The target is a putative transcriptional regulator of the MarR family from the bacterium Microscilla; the chain used here may be one domain of it. Proteins of this family typically bind DNA and control gene expression.

Target sequence: MPFKVNESIAYLLTQNAKRTRAHFARLMKEHQLDFGQAGWIVLSRLWEEDGLTQQEISKRACVAKPNISNYCEQLEQTNYIVRIQDDKDKRNYRIYLTRKGKEAESLSCALSQQAHREMCTGLNDEEITQLKHLLIKMLNG

The binder is a nanobody, a single antibody domain that meets its target mainly through three loops, CDR1, CDR2 and CDR3.

Starting nanobody sequence: QVQLQESGGGLVQPGGSLRLSCAASGTSDNLYLMGWYRQAPGKERELVASIHSSGHKNYAESVEGRFTISRDNVKNTLYLQMNSLKPEDTAMYYCRDLADNSWGQGTQVTVSS

Residues are numbered sequentially along each chain as shown, not by an antibody scheme. The structures and outcomes below were all computed, not measured, so they are plausible predictions still awaiting experimental proof.

The site on the target mixes two kinds of surface. Val82, Ile84, Tyr96 and Leu97, on strands, offer nonpolar and aromatic patches. Around them lie charged residues: basic Arg94, Arg99 and Lys102, and acidic Asp50, Asp86 and Asp87. In the starting nanobody, Leu33 and Leu98 covered the nonpolar part, Asp29, Asp97 and Asp100 formed salt bridges with the target's Arg99, and Asn58 hydrogen-bonded to the backbone of the target's Gln85 and Asp87.

Each design below was compared with the parent, the best nanobody so far, and its replacements were carried forward only if it was predicted to surpass that parent.

## Design 1: Tyr59, Asp97 and Asp100

This design combined phenylalanine in place of Tyr59 in CDR2 with tryptophan in place of Asp97 and tyrosine in place of Asp100, both in CDR3. All told, the triple variant was predicted to bind the target more weakly, and the parent was kept. In the parent, both aspartates formed salt bridges with the target's Arg99, while Tyr59 only grazed Asp87 and Lys90. The model gave no reliable placement for the new side chains. Loss of two negative charges facing an arginine probably contributed, though the three replacements were not separated.

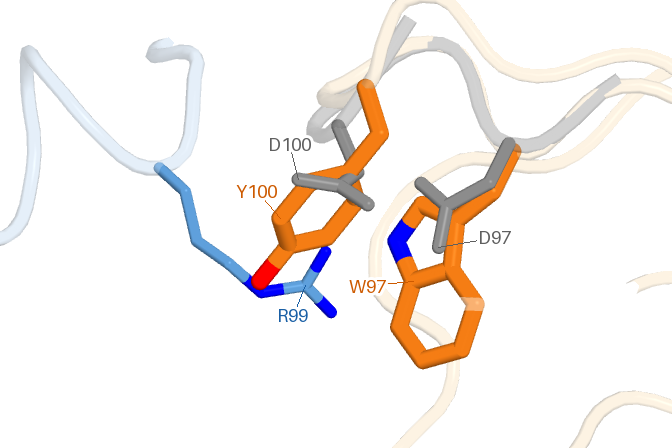
Tyrosine in place of Asp100 and tryptophan in place of Asp97 near the target's Arg99, with the old side chains gray, the new ones orange and the target blue, the variant being laid onto the parent's pose. The close-ups each come from a single predicted structure, whose polar contacts are dashed; the description keeps to bonds found in a majority of the models.

## Design 2: Asp29

Here glycine took the place of Asp29 in CDR1. The takeaway for this replacement: predicted binding held steady, and the parent was kept. Asp29 had formed a salt bridge with the target's Arg99; glycine, with no side chain, made no lasting contact. The binder's Asp97 and Asp100 also faced Arg99, so the charge at position 29 may have been partly redundant.

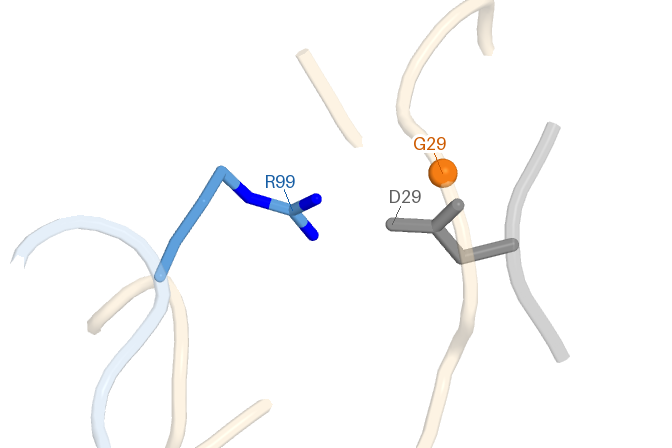
Glycine in place of Asp29, shown with the target's Arg99.

## Design 3: Thr27

This design carried tryptophan in place of Thr27 in CDR1. It was predicted to associate with the target as readily as the parent did, so the parent stayed. Thr27 had made only marginal contact with the target's Arg99, whereas tryptophan lay against it. The added contact brought no predicted gain, and the contacts do not show why.

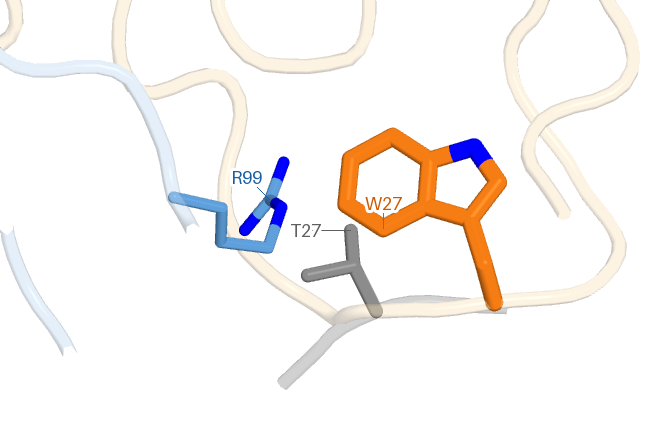
Tryptophan in place of Thr27, shown with the target's Arg99.

## Design 4: His56, Lys57 and Leu98

Three replacements were made together: tyrosine in place of His56 and arginine in place of Lys57, both in CDR2, and tryptophan in place of Leu98 in CDR3. All told, this variant was predicted to bind the target more weakly, and it was set aside. In the parent, Leu98 rested on the target's Ile84, while His56 touched Arg94 and Tyr96 lightly and Lys57 brushed Asp87. The new side chains could not be placed with confidence, so the contacts do not reveal which replacement did the harm.

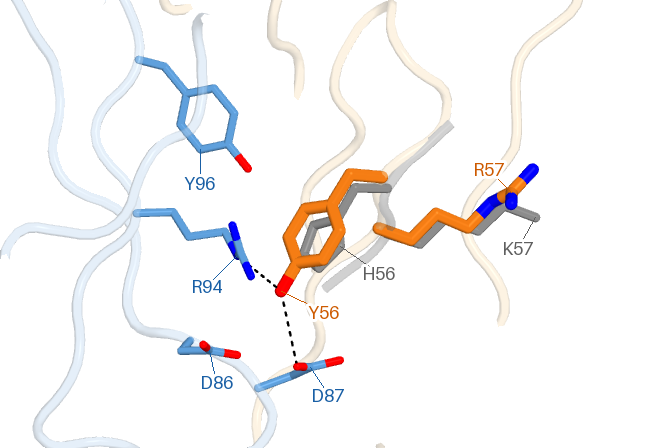
Tyrosine in place of His56 and arginine in place of Lys57, shown with the target's Asp86, Asp87, Arg94 and Tyr96.

## Design 5: Leu98

Proline took the place of Leu98 in CDR3. The takeaway for this single replacement: binding was predicted to deteriorate, and the parent was retained. Leu98 had covered the target's Ile84, a nonpolar contact. No dependable position emerged for proline, but its rigid ring restricts the backbone and may have disturbed the loop.

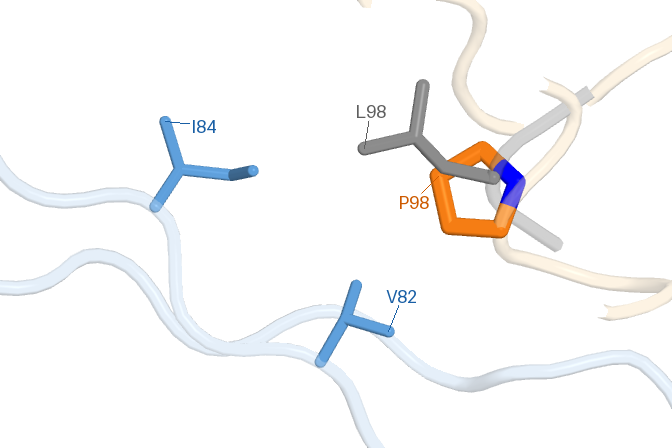
Proline in place of Leu98, shown with the target's Val82 and Ile84.

## Design 6: Leu33, Asn58 and Asp97

This design joined threonine in place of Leu33 in CDR1, arginine in place of Asn58 in CDR2 and leucine in place of Asp97 in CDR3. It was predicted to associate with the target less readily than the parent, which remained in place. Leu33 had packed against the target's Tyr96, the side chain of Asn58 had hydrogen-bonded to the backbone of Gln85 and Asp87, and Asp97 had paired with Arg99. The model was unsure where the replacements would sit. Three different kinds of contact were put at risk at once, and their shares cannot be told apart.

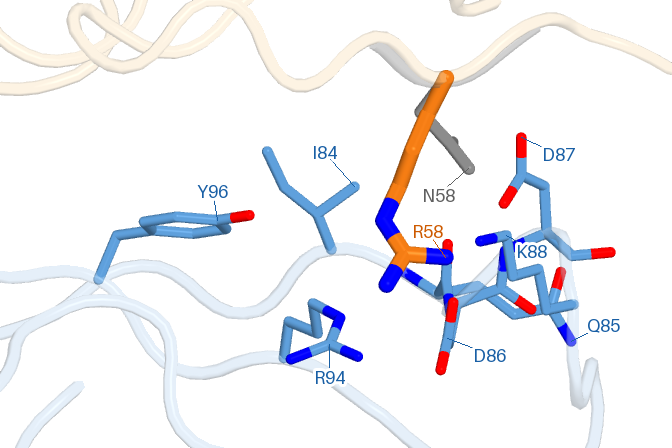
Arginine in place of Asn58, laid onto the parent's pose, among the target's Ile84, Gln85, Asp86, Asp87, Lys88, Arg94 and Tyr96.

## Design 7: Leu33, Ser50 and Leu98

Alanine replaced Leu33 in CDR1, lysine replaced Ser50 in CDR2 and glycine replaced Leu98 in CDR3. All told, the variant was predicted to bind the target more weakly, and the parent stood. The two leucines had covered the target's Tyr96 and Ile84, and Ser50 had just reached Ile84. Although the new contacts were too uncertain to read, trimming two large nonpolar side chains probably cost buried surface; the part played by lysine is unknown.

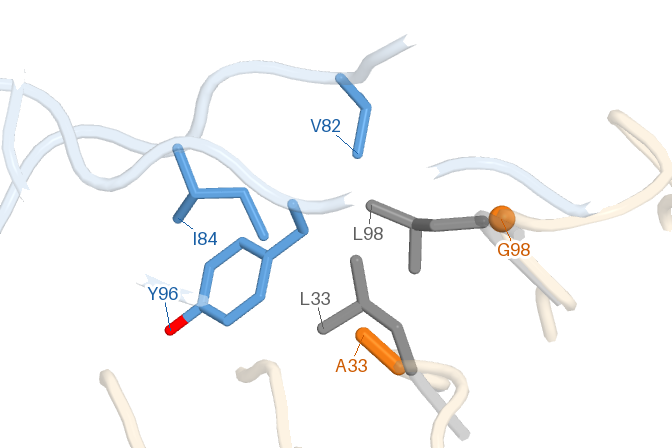
Alanine in place of Leu33 and glycine in place of Leu98, laid onto the parent's pose, with the target's Val82, Ile84 and Tyr96.

## Design 8: Tyr32

Valine took the place of Tyr32 in CDR1. The takeaway for this replacement: predicted binding deteriorated, and the parent was kept. Tyr32 had lain against the target's Lys102. Valine's position was not resolved with confidence, but it is smaller and lacks the aromatic ring, so it may have covered the lysine less well.

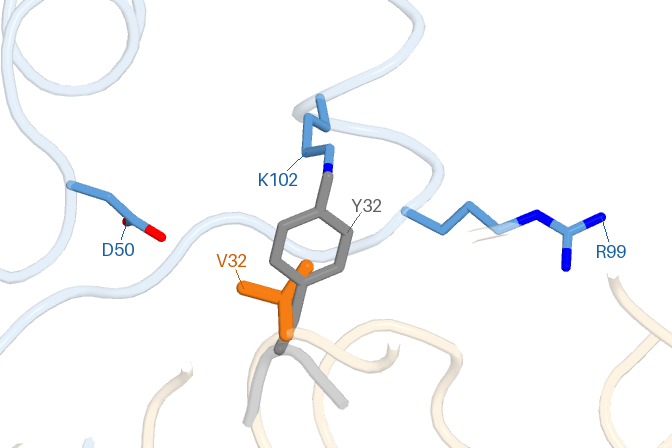
Valine in place of Tyr32, shown with the target's Asp50, Arg99 and Lys102.

## Design 9: Ala99

Tyrosine took the place of Ala99 in CDR3. This design was predicted to associate with the target far more readily than the parent, and it became the new parent. Ala99 had touched only Thr98 of the target, besides a hydrogen bond between its backbone and that of Arg99. Tyrosine kept that bond and spread over Leu97, Thr98, Arg99 and Lys102. The broad aromatic side chain probably covered more surface, outweighing the loss of Tyr32's packing on Lys102 and His52's hydrogen bond to Asp50.

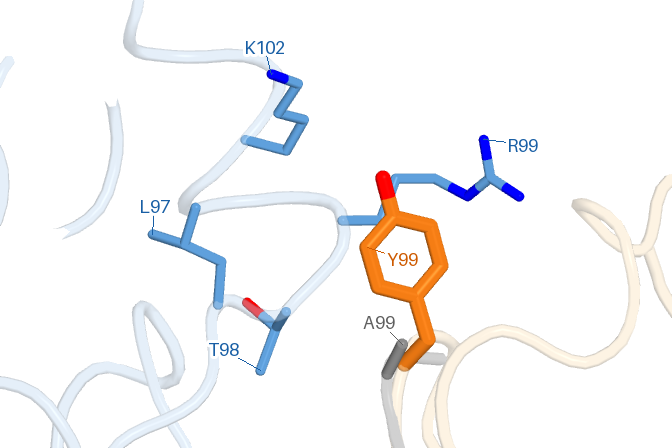
Tyrosine in place of Ala99, shown with the target's Leu97, Thr98, Arg99 and Lys102.

## Design 10: His56

Arginine took the place of His56 in CDR2. All told, this variant was predicted to bind the target more strongly, and it became the parent. His56 had made slight contact with the target's Asp87, Arg94 and Tyr96; arginine packed on Arg94 despite their like charges. The binder's His52 also regained its hydrogen bond to Asp50. Arginine's longer side chain may have helped by extending the contact, but the nearby like charge leaves that explanation incomplete.

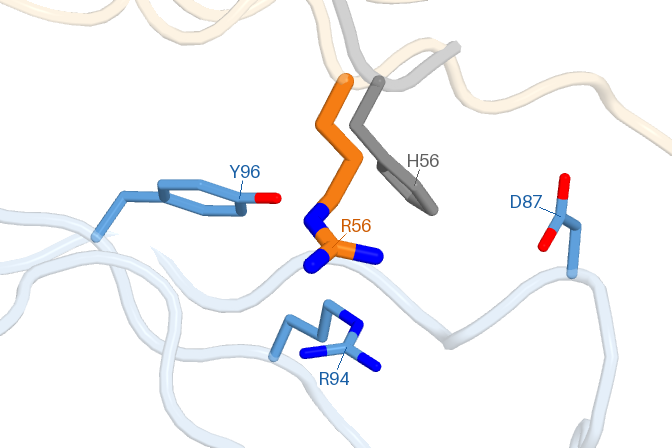
Arginine in place of His56, shown with the target's Asp87, Arg94 and Tyr96.

## Design 11: Leu98

Tryptophan took the place of Leu98 in CDR3, this time alone. The takeaway: predicted binding held steady, and the parent was kept. In this parent Leu98 rested on the target's Val82; tryptophan reached both Val82 and Ile84. Meanwhile Asn58 lost its packing on Ile84 and Asp100 its packing on Arg99, which may have offset the larger ring's gain.

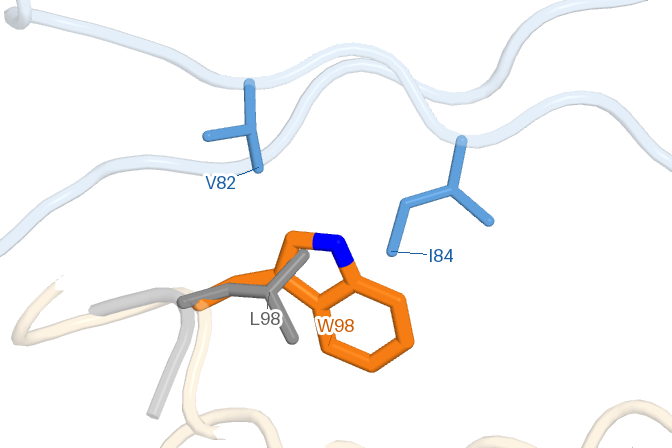
Tryptophan in place of Leu98, shown with the target's Val82 and Ile84.

## Design 12: Leu33, Arg56 and Tyr59

This design combined isoleucine in place of Leu33 in CDR1 with histidine in place of Arg56 and serine in place of Tyr59, both in CDR2. It was predicted to associate with the target less readily than the parent, which was retained. Leu33 had covered the target's Ile84 and Tyr96, whereas isoleucine met Val82 instead. Histidine still packed on Arg94 and gained a hydrogen bond to Tyr96, while serine lost Tyr59's faint contacts. The binder's Glu64 gained a salt bridge with Lys90, but His52 lost its contacts with Asp50. The effects of the three replacements remain entangled.

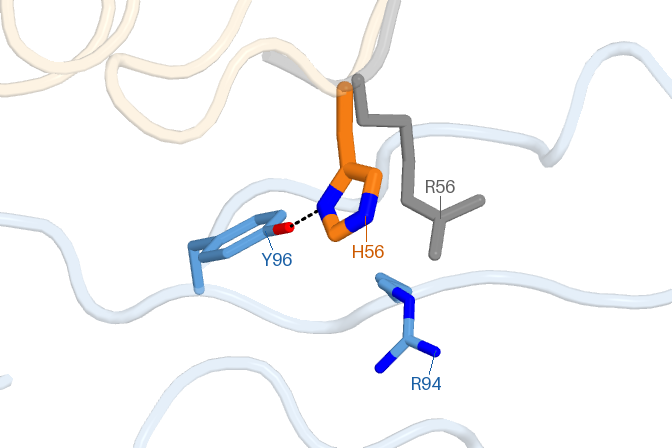
Histidine in place of Arg56, with the parent laid onto the new pose, beside the target's Arg94 and Tyr96.

## Design 13: Asn30, Leu33 and Lys57

Proline in place of Asn30 and phenylalanine in place of Leu33, both in CDR1, were joined by glutamate in place of Lys57 in CDR2. All told, the triple variant was predicted to bind the target more strongly, and all three replacements were carried forward. Phenylalanine kept Leu33's packing on the target's Ile84 and Tyr96 and added Val82. Position 30 made no lasting contact before or after, and position 57 merely brushed Asp87 in both cases. The larger aromatic ring is a plausible contributor, but the trio was not dissected.

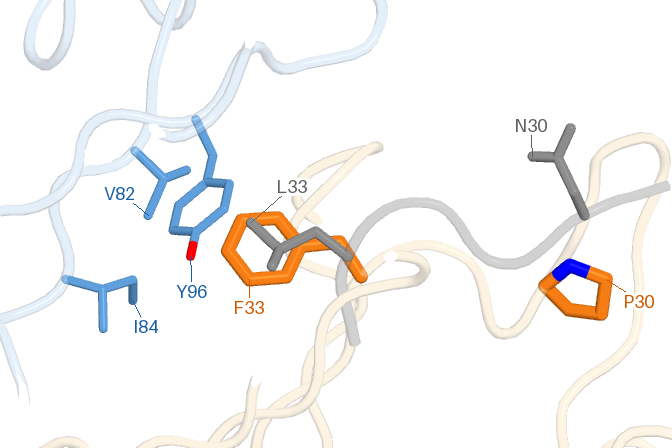
Phenylalanine in place of Leu33 and proline in place of Asn30, shown with the target's Val82, Ile84 and Tyr96.

## Design 14: Ser28, Phe33 and Asp100

Glutamine replaced Ser28 and tyrosine replaced Phe33, both in CDR1, while threonine replaced Asp100 in CDR3. The takeaway for this combination: binding was predicted to deteriorate greatly, and the parent stayed. Tyrosine kept the contact with the target's Tyr96 but lost Val82 and Ile84. Threonine, which is uncharged, gave up Asp100's salt bridge with Arg99. Asp29 formed a salt bridge with that arginine, evidently without compensating. Position 28 touched nothing in either design, and the damage cannot be assigned to one replacement.

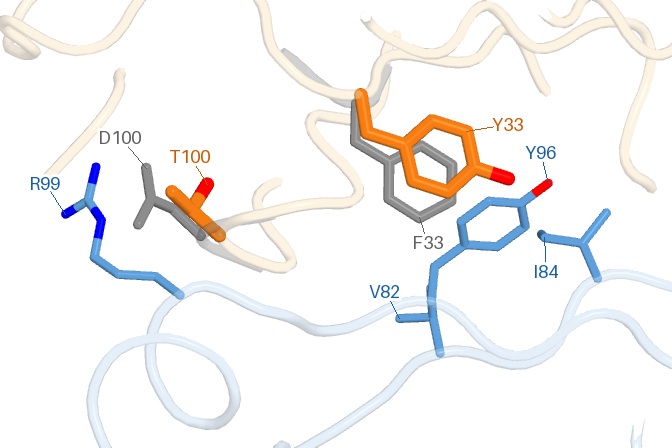
Tyrosine in place of Phe33 and threonine in place of Asp100, shown with the target's Val82, Ile84, Tyr96 and Arg99.

## Design 15: Ser53

Lysine took the place of Ser53 in CDR2. This design was predicted to associate with the target as readily as the parent, which was kept. Neither side chain made a lasting contact with the target. The binder's Asp29 gained a salt bridge with Arg99, yet no predicted benefit followed.

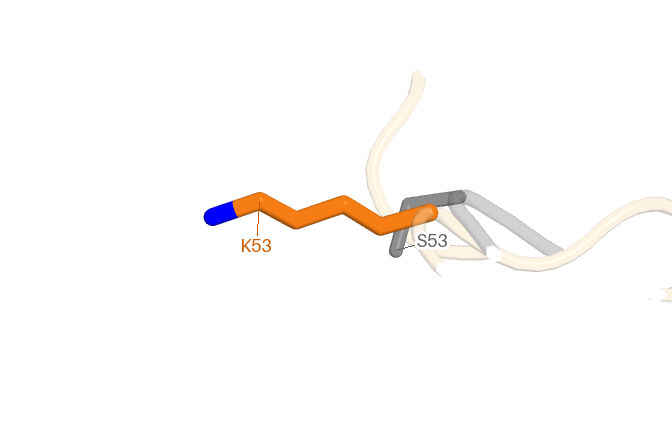
Lysine in place of Ser53, with no target residue close enough to be drawn.

## Design 16: Phe33

Aspartate took the place of Phe33 in CDR1. All told, this single replacement was predicted to make the nanobody bind the target far more weakly, and the parent was retained. Phe33 had packed on the target's Val82, Ile84 and Tyr96. Aspartate's placement was uncertain, but a small, charged side chain is poorly suited to a largely nonpolar patch, which probably explains the loss.

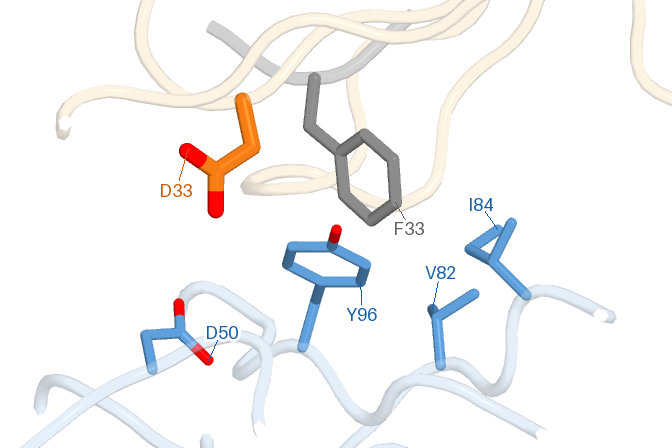
Aspartate in place of Phe33, shown with the target's Asp50, Val82, Ile84 and Tyr96.

## Design 17: Asp29

Tyrosine took the place of Asp29 in CDR1. The takeaway for this replacement: predicted binding deteriorated, and the parent was kept. Both the aspartate and the tyrosine made only glancing contact with the target's Arg99, so the contacts do not explain the decline.

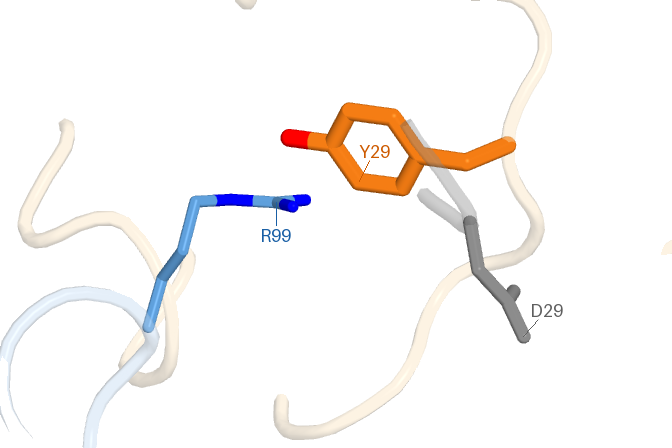
Tyrosine in place of Asp29, shown with the target's Arg99.

## Design 18: Leu98, Tyr99 and Asn101

Three CDR3 replacements were combined: valine in place of Leu98, lysine in place of Tyr99 and aspartate in place of Asn101. This design was predicted to associate with the target far less readily than the parent, which was retained. Leu98 had packed on the target's Val82, Tyr99 had covered Leu97, Thr98, Arg99 and Lys102, and Asn101 had lightly touched Asn79. The new arrangement was not predicted with confidence. Lysine would bring positive charge towards Arg99 and Lys102, a likely handicap, though its effect was not isolated.

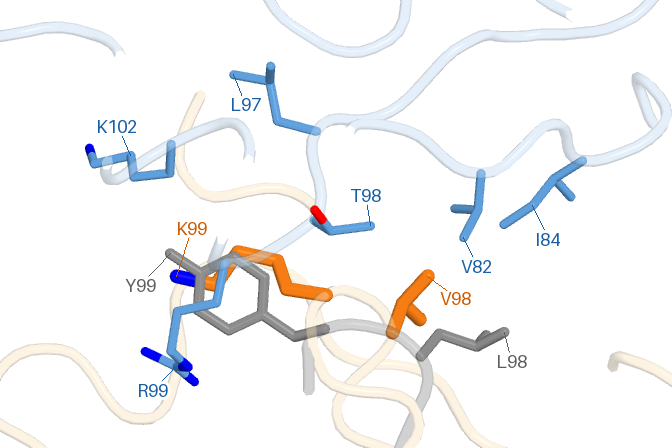
Lysine in place of Tyr99 and valine in place of Leu98, shown with the target's Val82, Ile84, Leu97, Thr98, Arg99 and Lys102.

## The final design

The best design overall was the thirteenth, which combined Pro30, Phe33, Arg56, Glu57 and Tyr99. It was predicted to bind far more strongly than the starting nanobody, with moderate confidence in its modelled interface.

Final nanobody sequence: QVQLQESGGGLVQPGGSLRLSCAASGTSDPLYFMGWYRQAPGKERELVASIHSSGRENYAESVEGRFTISRDNVKNTLYLQMNSLKPEDTAMYYCRDLYDNSWGQGTQVTVSS

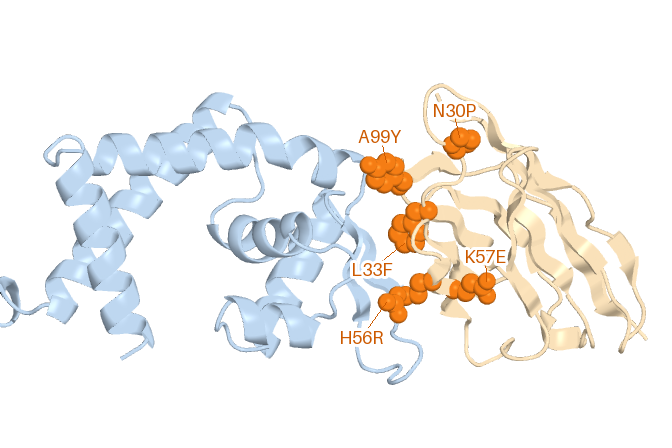
The whole final complex, with the target pale blue, the nanobody pale orange and the side chains that differ from the start shown as orange spheres.

## What this target wants from a binder

The predictions favor a broad aromatic side chain at position 99, where tyrosine covers the target's Leu97, Thr98, Arg99 and Lys102; this was the clearest single gain. At position 33 they favor a large nonpolar side chain against Val82, Ile84 and Tyr96. Phenylalanine served well there, though its benefit was never separated from its two companions, and aspartate is best avoided.

Position 98 suits leucine, with tryptophan tolerated when tested alone and proline disfavored. Arginine is favored at position 56, even beside the target's Arg94. Keeping Asp100 opposite Arg99 and Asn58 at the backbone of Gln85 seems prudent, although both were changed only in combination. Tyr32 was worth keeping in the starting nanobody, but was not retested once Tyr99 was present.

Asp29 is less clear: glycine was tolerated in the starting nanobody, while tyrosine was unfavorable in a later parent. Extra contacts at the edge, such as tryptophan at position 27, promise little. Overall, the predictions favor filling the nonpolar patch with large, uncharged side chains and keeping negative charge facing Arg99.